# Side-chain swaps in a minibinder against ClpS

On the ATP-dependent Clp protease adapter protein ClpS, the binder covers a surface built from helices and their neighbouring loops, with acidic, basic and hydrophobic side chains lying close together. The binder is a helical protein of 78 residues. All structures and outcomes described here are computed, and none has been measured.

Target sequence: MTEHGFADVADPVVAPAKEKQKKRENKKQPRYNVILWDDDDHSYDYVIGMMRKLFGHTIDRGFVIARQVDSQGKAICLTTTMEHAELKRDQIHAFGKDRHIDRCKGSMKATIEPAPGE

Starting binder sequence: MSEEEKFLRFAKKIIREYGEELLKRARGYFSDKFLRKFEQMIERFLSMSDDDVELQAMYLRIIILFIKELEEEEKKAQ

Predicted structure:
């Protein structure tokens, strides 16, 4: 094979780290919850659509989350590693305003916190 | 027209006829805040053009999930 230029920096960037293959053990690595907080300026279809797009949740699971946000003021969207939780929080903050609600000025609020027992 | 498009048109007809009674039936089982937001979502679904079948199907699924939850709450109250 006549490939030659590809070998240099192959480890690109840490591409391997992105796929992460190494998950040692679940019990050793701390886990974090991504928390979505209630507000009056976002519709349930916004929340459900966001859960599908950012987290890959089903419509059914997104509905449960939206109901929990409404009834309890907040809900856990995902429990995962710290860096992944930070990415998801930032994605929620960047998702944008609900275009169907004129008074809406931006994204919903999300935070992360350590999961209990981790 | 596809079968899914036919079903969505039929569902809109049903929801247009019975949606207000559905929301009245749900009072007392769901917060007024939830029902107000849900009513707005129904209005968007009913006014949505036929072009975006996937979006319409999502809205309809949400409405169906609401109906199922309402039926479950009604059973608990009996």
């Amino acid at each position: 094979m006549t490939e030659h230029g590809f070998a240099d920096v192959a480890d690109p960037v840490v591409a391997p780290a992105k796929e992460k293959q190494k998950k040692r053990e679940n019990k050793k690595q701390p886990r974090y919850n991504v928390i979505l907080w209630d507000d009056d300026d976002h519709s349930y279809d916004y929340v459900i659509g966001m859960m599908r797009k950012l987290f890959g949740h089903t419509i059914d699971r997104g509905f449960v989350i939206a109901r929990q946000v409404d009834s309890q003021g907040k809900a856990i969207c995902l429990t995962t590693t710290m860096e992944h939780a930070e990415l998801k929080r930032d994605q929620i903050h960047a998702f944008g305003k609900d275009r169907h609600i004129d008074r809406c000025k931006g994204s919903m609020k999300a935070t992360i916190e350590p999961a209990p027992g981790e | 027209m596809s079968e899914e498009e036919k079903f969505l048109r039929f569902a809109k007809k049903i929801i247009r006829e019975y949606g207000e009674e559905l929301l009245k039936r749900a009072r007392g089982y769901f917060s007024d805040k939830f029902l107000r937001k849900f009513e707005q979502m129904i209005e968007r679904f009913l006014s949505m053009s036929d072009d975006d079948v996937e979006l319409q199907a999502m809205y309809l699924r949400i409405i169906i999930l609401f109906i199922k939850e309402l039926e479950e709450e009604e059973k608990k109250a009996q």

At the outset, the binder's second helix faces the target's Asp38 to Asp45 stretch and also reaches Arg67, Asp70 and His100. Its third helix lies across target Asp45, Ile48, Arg52, Ile59, Asp60, Phe63 and Arg67. Each step alters the best design so far and is compared with it. Swaps always refer to binder residues.

## Step 1: Arg61→Gln

Arg61→Gln is predicted to be deleterious. In the third helix, Arg61 rests against target Ile59 and forms a salt bridge with target Asp60. Glutamine keeps the Ile59 contact but offers Asp60 only a hydrogen bond, which suggests that the positive charge is useful here. Arginine stays.

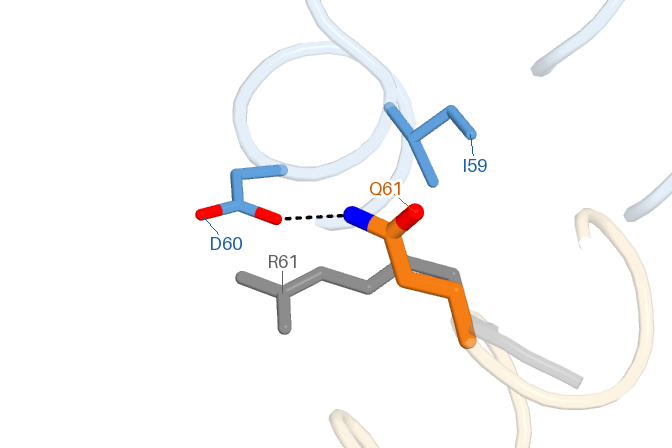
Arg61→Gln beside target Ile59 and Asp60, with the old side chain in gray, the new one in orange and target residues in blue. Here and below, any dashes link polar atoms that lie close in one sampled model; some don't hold up in repeat predictions, and the text doesn't count them.

## Step 2: Met58→Ile + Phe66→Ser

With Met58→Ile + Phe66→Ser, the modelled interface deteriorates sharply. Both positions are in the third helix. Met58 lies against target Arg52 and Ile59, which the shorter, branched isoleucine only grazes. Position 66 has marginal contact with target Phe63 either way, although serine removes much hydrophobic bulk. Elsewhere, binder Lys33 and Lys37 gain salt bridges to target Asp70, while Phe30 and Phe34 of the binder lose contacts. The cost cannot be assigned to either swap, and both are dropped.

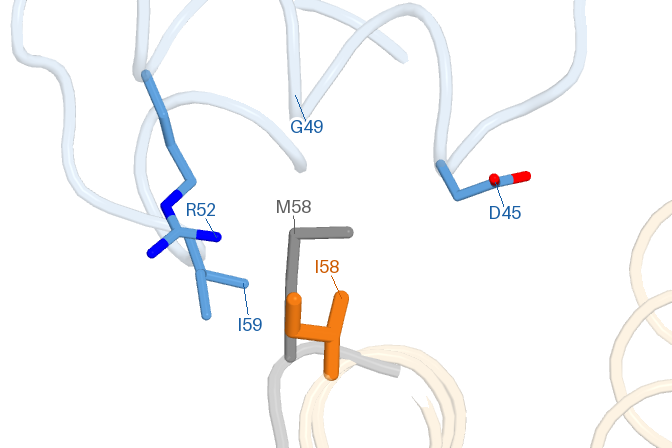
Met58→Ile with target Asp45, Gly49, Arg52 and Ile59.

## Step 3: Leu65→Tyr

The prediction for Leu65→Tyr is deleterious. From the third helix, Leu65 meets target Ile59, Asp60 and Phe63, and tyrosine retains only the last two. Binder Phe30 and Phe34 now reach target Phe63, but binder Ile62 loses it, and binder Met58 leaves target Arg52 and Ile59. The larger ring probably disturbs the seating of the helix, so leucine is retained.

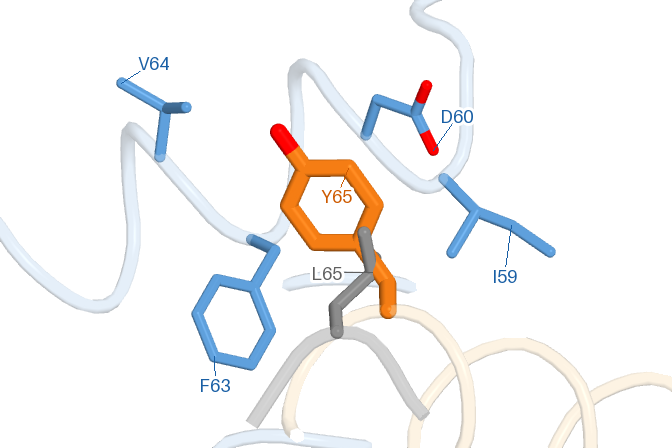
Leu65→Tyr with target Ile59, Asp60, Phe63 and Val64.

## Step 4: Phe30→His

Phe30→His is predicted to be beneficial. Phe30, in the loop before the second helix, leans on target Arg67, whereas histidine makes no lasting contact with the target. Binder Lys33 gains a salt bridge to target Asp70, and binder Met41 reaches target Tyr44. Against this, binder Phe34 loses target Tyr44 and Asp70, and binder Lys37 loses a hydrogen bond to the backbone of target Asp39. The benefit may be indirect, arising as the second helix resettles. The His30 variant becomes the best design so far.

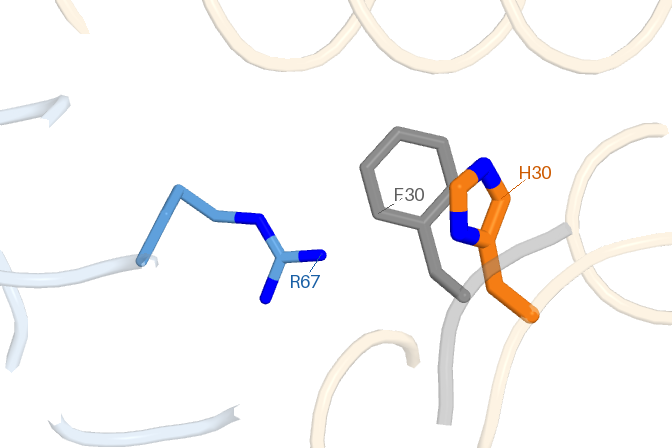
Phe30→His beside target Arg67.

## Step 5: Leu65→Asn

The modelled interface deteriorates greatly with Leu65→Asn. Leucine's contacts with target Ile59, Asp60 and Phe63 all disappear, and the binder shifts on the target. Binder Phe34 moves onto target Tyr44 and Phe63, while binder Met41 leaves target Tyr44 and Asp45. Asparagine is close to leucine in size, so its polarity is the likely mismatch with this largely hydrophobic patch. The swap is discarded.

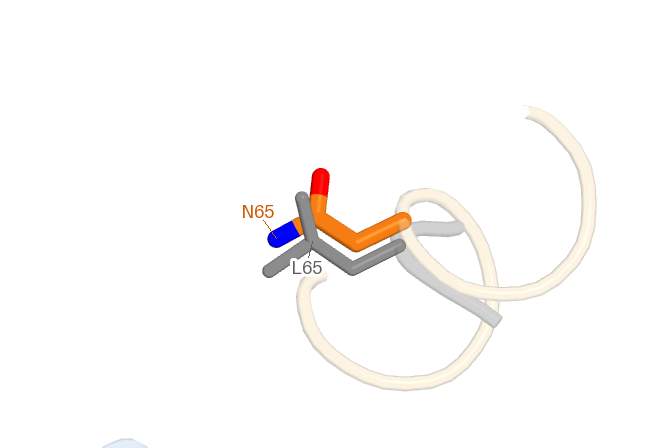
Leu65→Asn, with the old binder laid onto the new pose and no target residue near enough to be drawn.

## Step 6: Ile62→Leu + Glu69→Asp

Ile62→Leu + Glu69→Asp is predicted to be strongly deleterious. In the third helix, Ile62 sits against target Asp45 and Ile48, and Glu69 forms a salt bridge with target Arg67. After the swaps, the binder has no reliable placement, so new contacts cannot be described. Both changes are chemically conservative, but leucine branches differently and aspartate has a shorter reach. Either could be responsible, and neither is kept.

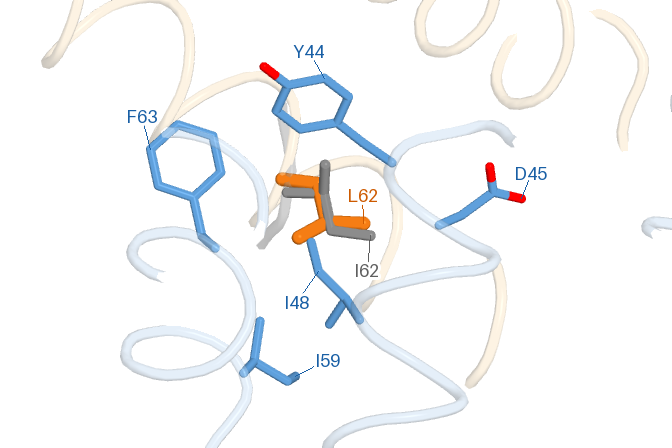
Ile62→Leu with target Tyr44, Asp45, Ile48, Ile59 and Phe63.

## Step 7: Lys33→Asp

For Lys33→Asp, the predicted effect is severely deleterious. Lys33 projects from the second helix into an acidic cluster, forming salt bridges with target Asp38, Asp40 and Asp70. Aspartate gives these up and places a negative charge near Asp40 and Asp70, so repulsion probably compounds the loss. New salt bridges from binder Lys37 to target Asp70 and from binder Glu54 to target Arg52 do not compensate. Lysine remains.

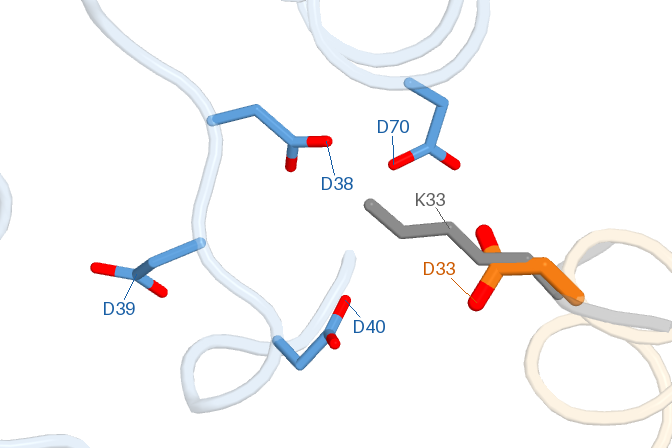
Lys33→Asp with target Asp38, Asp39, Asp40 and Asp70.

## Step 8: Lys37→Phe + Phe66→Trp

Under Lys37→Phe + Phe66→Trp, the modelled interface deteriorates markedly. Lys37, in the second helix, hydrogen-bonds to the backbone of target His42 and lies along target Tyr44. Phenylalanine cannot make that bond and instead meets target Tyr44, Asp45, Ile48 and Phe63 in a shifted pose. Binder Phe66, which in the best design so far touches target Tyr44 and Phe63, gives way to a tryptophan with no stable contact. Binder Lys33 also loses its salt bridge to target Asp40. The added aromatic bulk may displace the helices, though the swaps cannot be judged separately. Both are set aside.

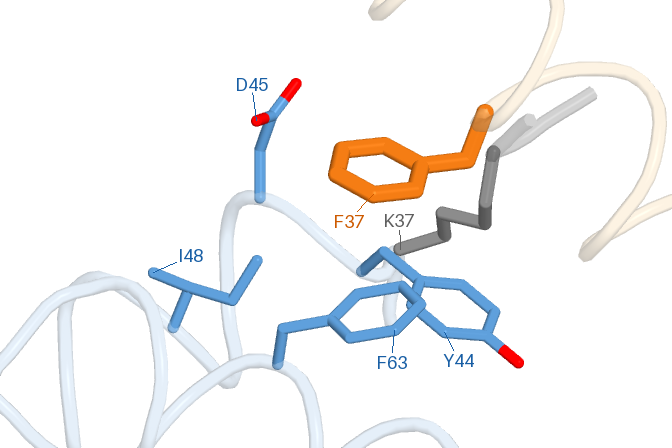
Lys37→Phe with target Tyr44, Asp45, Ile48 and Phe63, the old binder being laid onto the new pose.

## Step 9: Leu65→Ser

Leu65→Ser is predicted to be highly deleterious. With serine replacing the leucine that covers target Ile59, Asp60 and Phe63, the modelling finds no dependable binding arrangement. Together with tyrosine and asparagine, this suggests that the site needs a nonpolar side chain of moderate size. Leu65 is again kept.

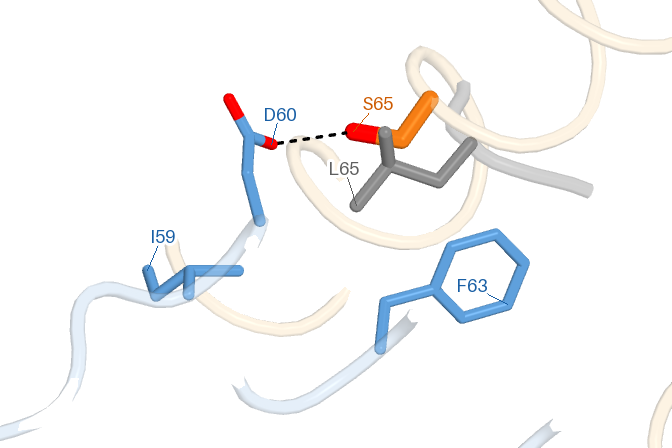
Leu65→Ser with target Ile59, Asp60 and Phe63.

## Step 10: Phe34→Leu + Phe66→Leu

The pair Phe34→Leu + Phe66→Leu is deleterious in the prediction. In the second helix, Leu34 keeps phenylalanine's contact with target Arg67 and adds target Tyr44. Leu66 touches target Tyr44 and Phe63 as its predecessor does, while binder Met41 loses target Tyr44. These modest changes do not clearly explain the result, although flat rings may cover the surface better at one or both sites. Both phenylalanines stay.

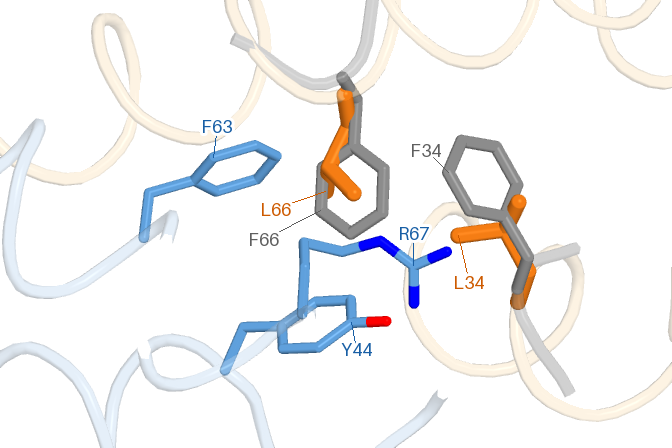
Phe34→Leu + Phe66→Leu with target Tyr44, Phe63 and Arg67.

## Step 11: Phe34→Tyr + Lys75→Arg

Phe34→Tyr + Lys75→Arg makes the modelled interface deteriorate substantially. Position 34 rests against target Arg67 with either ring, and position 75, late in the third helix, has no persistent target contact with either basic residue. Binder Lys37 trades its hydrogen bond to the backbone of target His42 for a salt bridge with target Asp70. That may matter, but the contacts leave so large a decline mostly unexplained. Neither swap is carried forward.

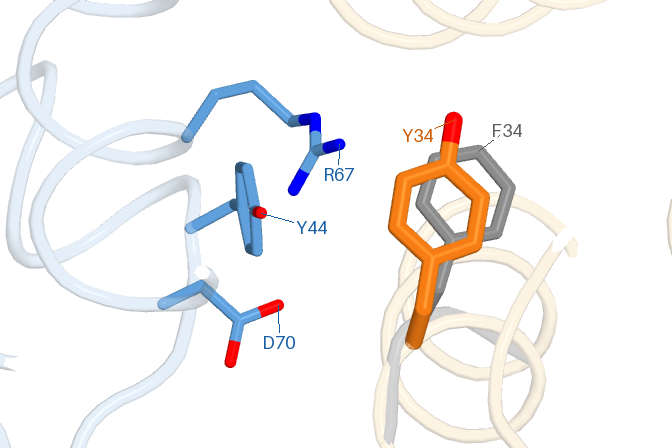
Phe34→Tyr with target Tyr44, Arg67 and Asp70.

## Step 12: Ile62→Ser

A strongly deleterious effect is predicted for Ile62→Ser. Isoleucine lies against target Asp45 and Ile48, and with serine the binder can no longer be placed with confidence. A small polar side chain probably leaves a gap in the middle of the interface. This single swap shows that the prediction is sensitive to position 62, although it does not settle which change was costly in step 6. Isoleucine is retained.

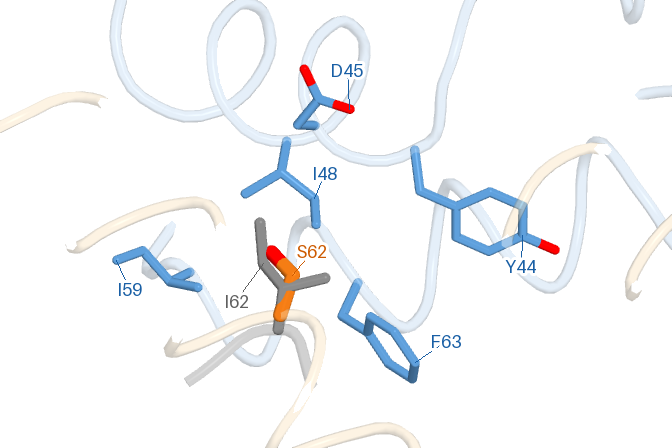
Ile62→Ser with target Tyr44, Asp45, Ile48, Ile59 and Phe63.

## Step 13: Phe34→Gln + Tyr59→Ser

The modelled interface deteriorates heavily with Phe34→Gln + Tyr59→Ser. Glutamine at 34 still touches target Arg67. In the third helix, Tyr59 both hydrogen-bonds to target Asp45 and lies against it, whereas serine keeps only the hydrogen bond. Loss of aromatic surface at either position is a plausible cause, and preserving the polar link is not enough to offset the pair. Both swaps are dropped.

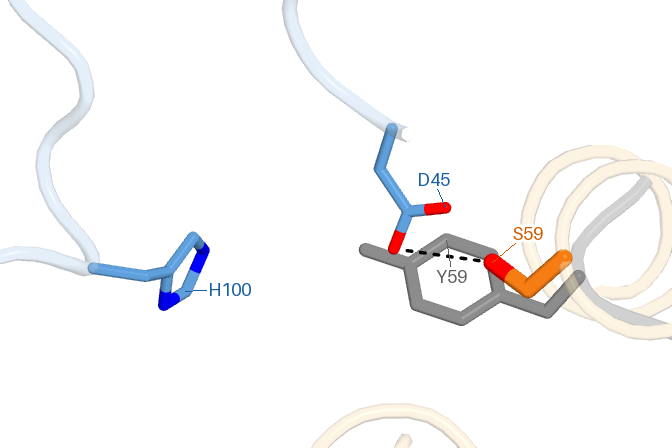
Tyr59→Ser with target Asp45 and His100.

## Step 14: Arg44→His + Met48→Val

With Arg44→His + Met48→Val, the modelled interface improves. Arg44, in the second helix, forms a salt bridge with target Asp45, hydrogen-bonds to target Ser43 and touches target His100. Histidine keeps the His100 contact and lies against Asp45, hydrogen-bonding to it. Loop position 48 has no sustained target contact before or after, and binder Met41 loses target Tyr44. A compact ring may fit here better than a long charged chain, but valine could also contribute through the binder's own structure. Both swaps enter the best design so far.

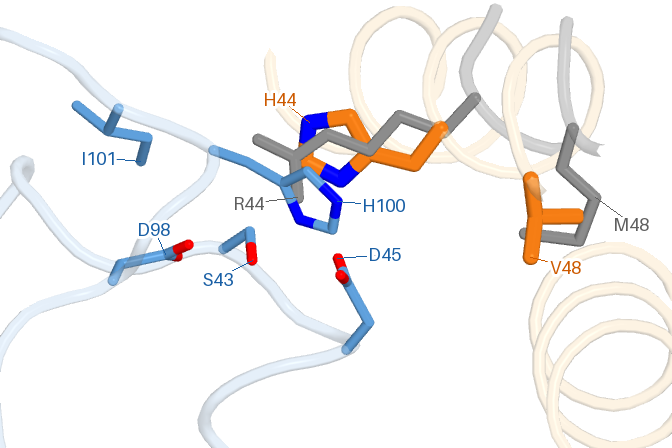
Arg44→His + Met48→Val with target Ser43, Asp45, Asp98, His100 and Ile101.

## Step 15: Met41→Val + His44→Lys

Met41→Val + His44→Lys is predicted to be deleterious. Met41 reaches from the second helix to target Asp45, a contact that the shorter valine loses. Lys44 still touches target Asp45 and His100, and restores the Asp45 salt bridge and Ser43 hydrogen bond seen with arginine. However, binder Tyr59 loses its hydrogen bond to target Asp45, binder Met58 leaves target Arg52, and binder Arg36 loses a salt bridge with target Asp40. Regaining the charge does not rescue this pair, so Met41 and His44 stay.

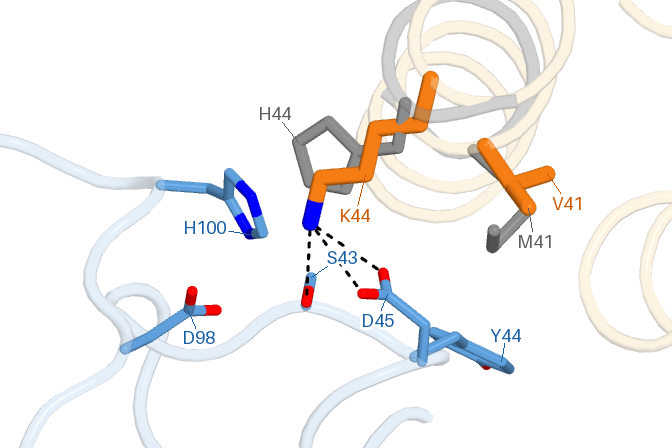
Met41→Val + His44→Lys with target Ser43, Tyr44, Asp45, Asp98 and His100.

## Step 16: Phe34→Tyr

On its own, Phe34→Tyr is predicted to be neutral. Either ring lies against target Arg67. Binder Met41 regains target Tyr44, while binder Arg36 loses its salt bridge to target Asp40. The hydroxyl appears tolerated, which points to Lys75→Arg or the combination as the cause in step 11, although the binder has since changed at positions 44 and 48. Phenylalanine is kept.

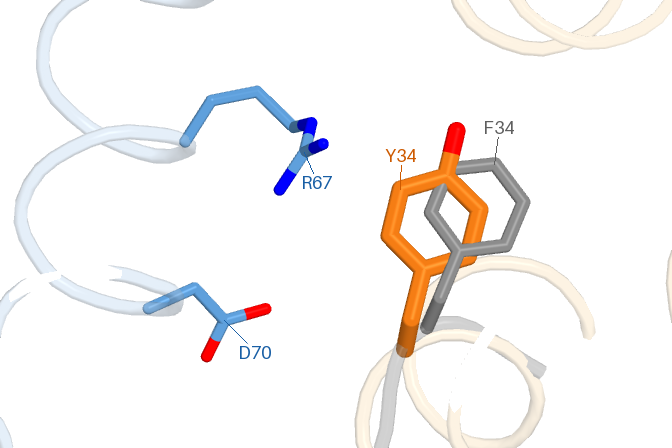
Phe34→Tyr with target Arg67 and Asp70.

## Step 17: Gln40→Glu

Gln40→Glu leaves the modelled interface essentially unchanged. Gln40, in the second helix, rests against target Ser43, while glutamate only brushes target Ser43, Ile101 and Arg103. The new charge forms no salt bridge with Arg103, consistent with a peripheral position that tolerates either residue. The swap is not adopted.

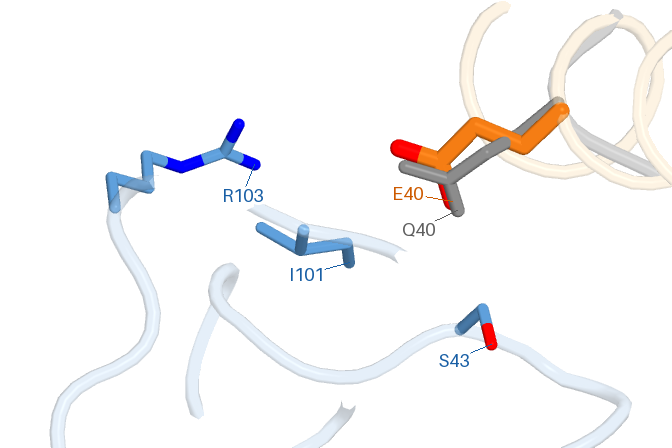
Gln40→Glu with target Ser43, Ile101 and Arg103.

## The final design

The best design overall comes from step 14 and carries Phe30→His + Arg44→His + Met48→Val. Its interface is modelled with confidence and is predicted to be much improved over that of the starting design.

Final binder sequence: MSEEEKFLRFAKKIIREYGEELLKRARGYHSDKFLRKFEQMIEHFLSVSDDDVELQAMYLRIIILFIKELEEEEKKAQ

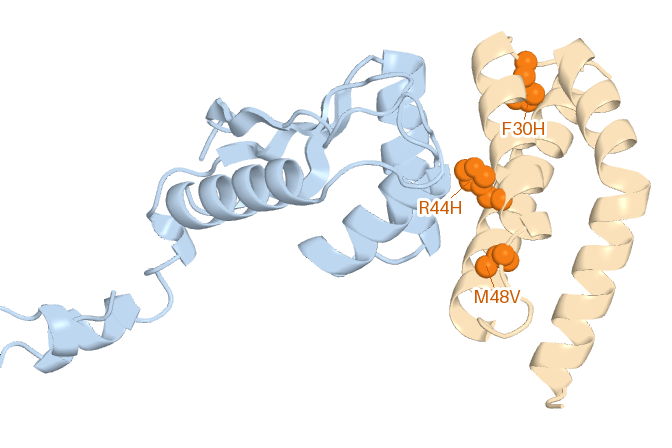
The whole final complex, with the target in pale blue, the binder in pale orange and the side chains that differ from the start as orange spheres.

## What ClpS wants from a binder

The predictions favor a close hydrophobic fit between the binder's third helix and target Ile48, Ile59 and Phe63. Binder Ile62 and Leu65 carry the clearest evidence: serine at either is strongly deleterious, and position 65 also accepts neither asparagine nor tyrosine. Met58 and Phe66 extend this binder surface, but were changed only alongside other residues.

Around that core, the predictions favor positive charges facing the target's acids, with binder Lys33 at target Asp38, Asp40 and Asp70, and binder Arg61 at target Asp60. Pairs of swaps give weaker support to binder Lys37 at the backbone of target His42, binder Glu69 at target Arg67, and binder Met41, His44 and Tyr59 around target Asp45. Binder position 34 accepts phenylalanine or tyrosine against target Arg67, and histidine is preferred to phenylalanine at binder position 30 despite making no lasting contact.

The changes to avoid, on these predictions, are a negative charge facing the acidic cluster, loss of the positive charge beside target Asp60, and small polar or oversized side chains in the hydrophobic core.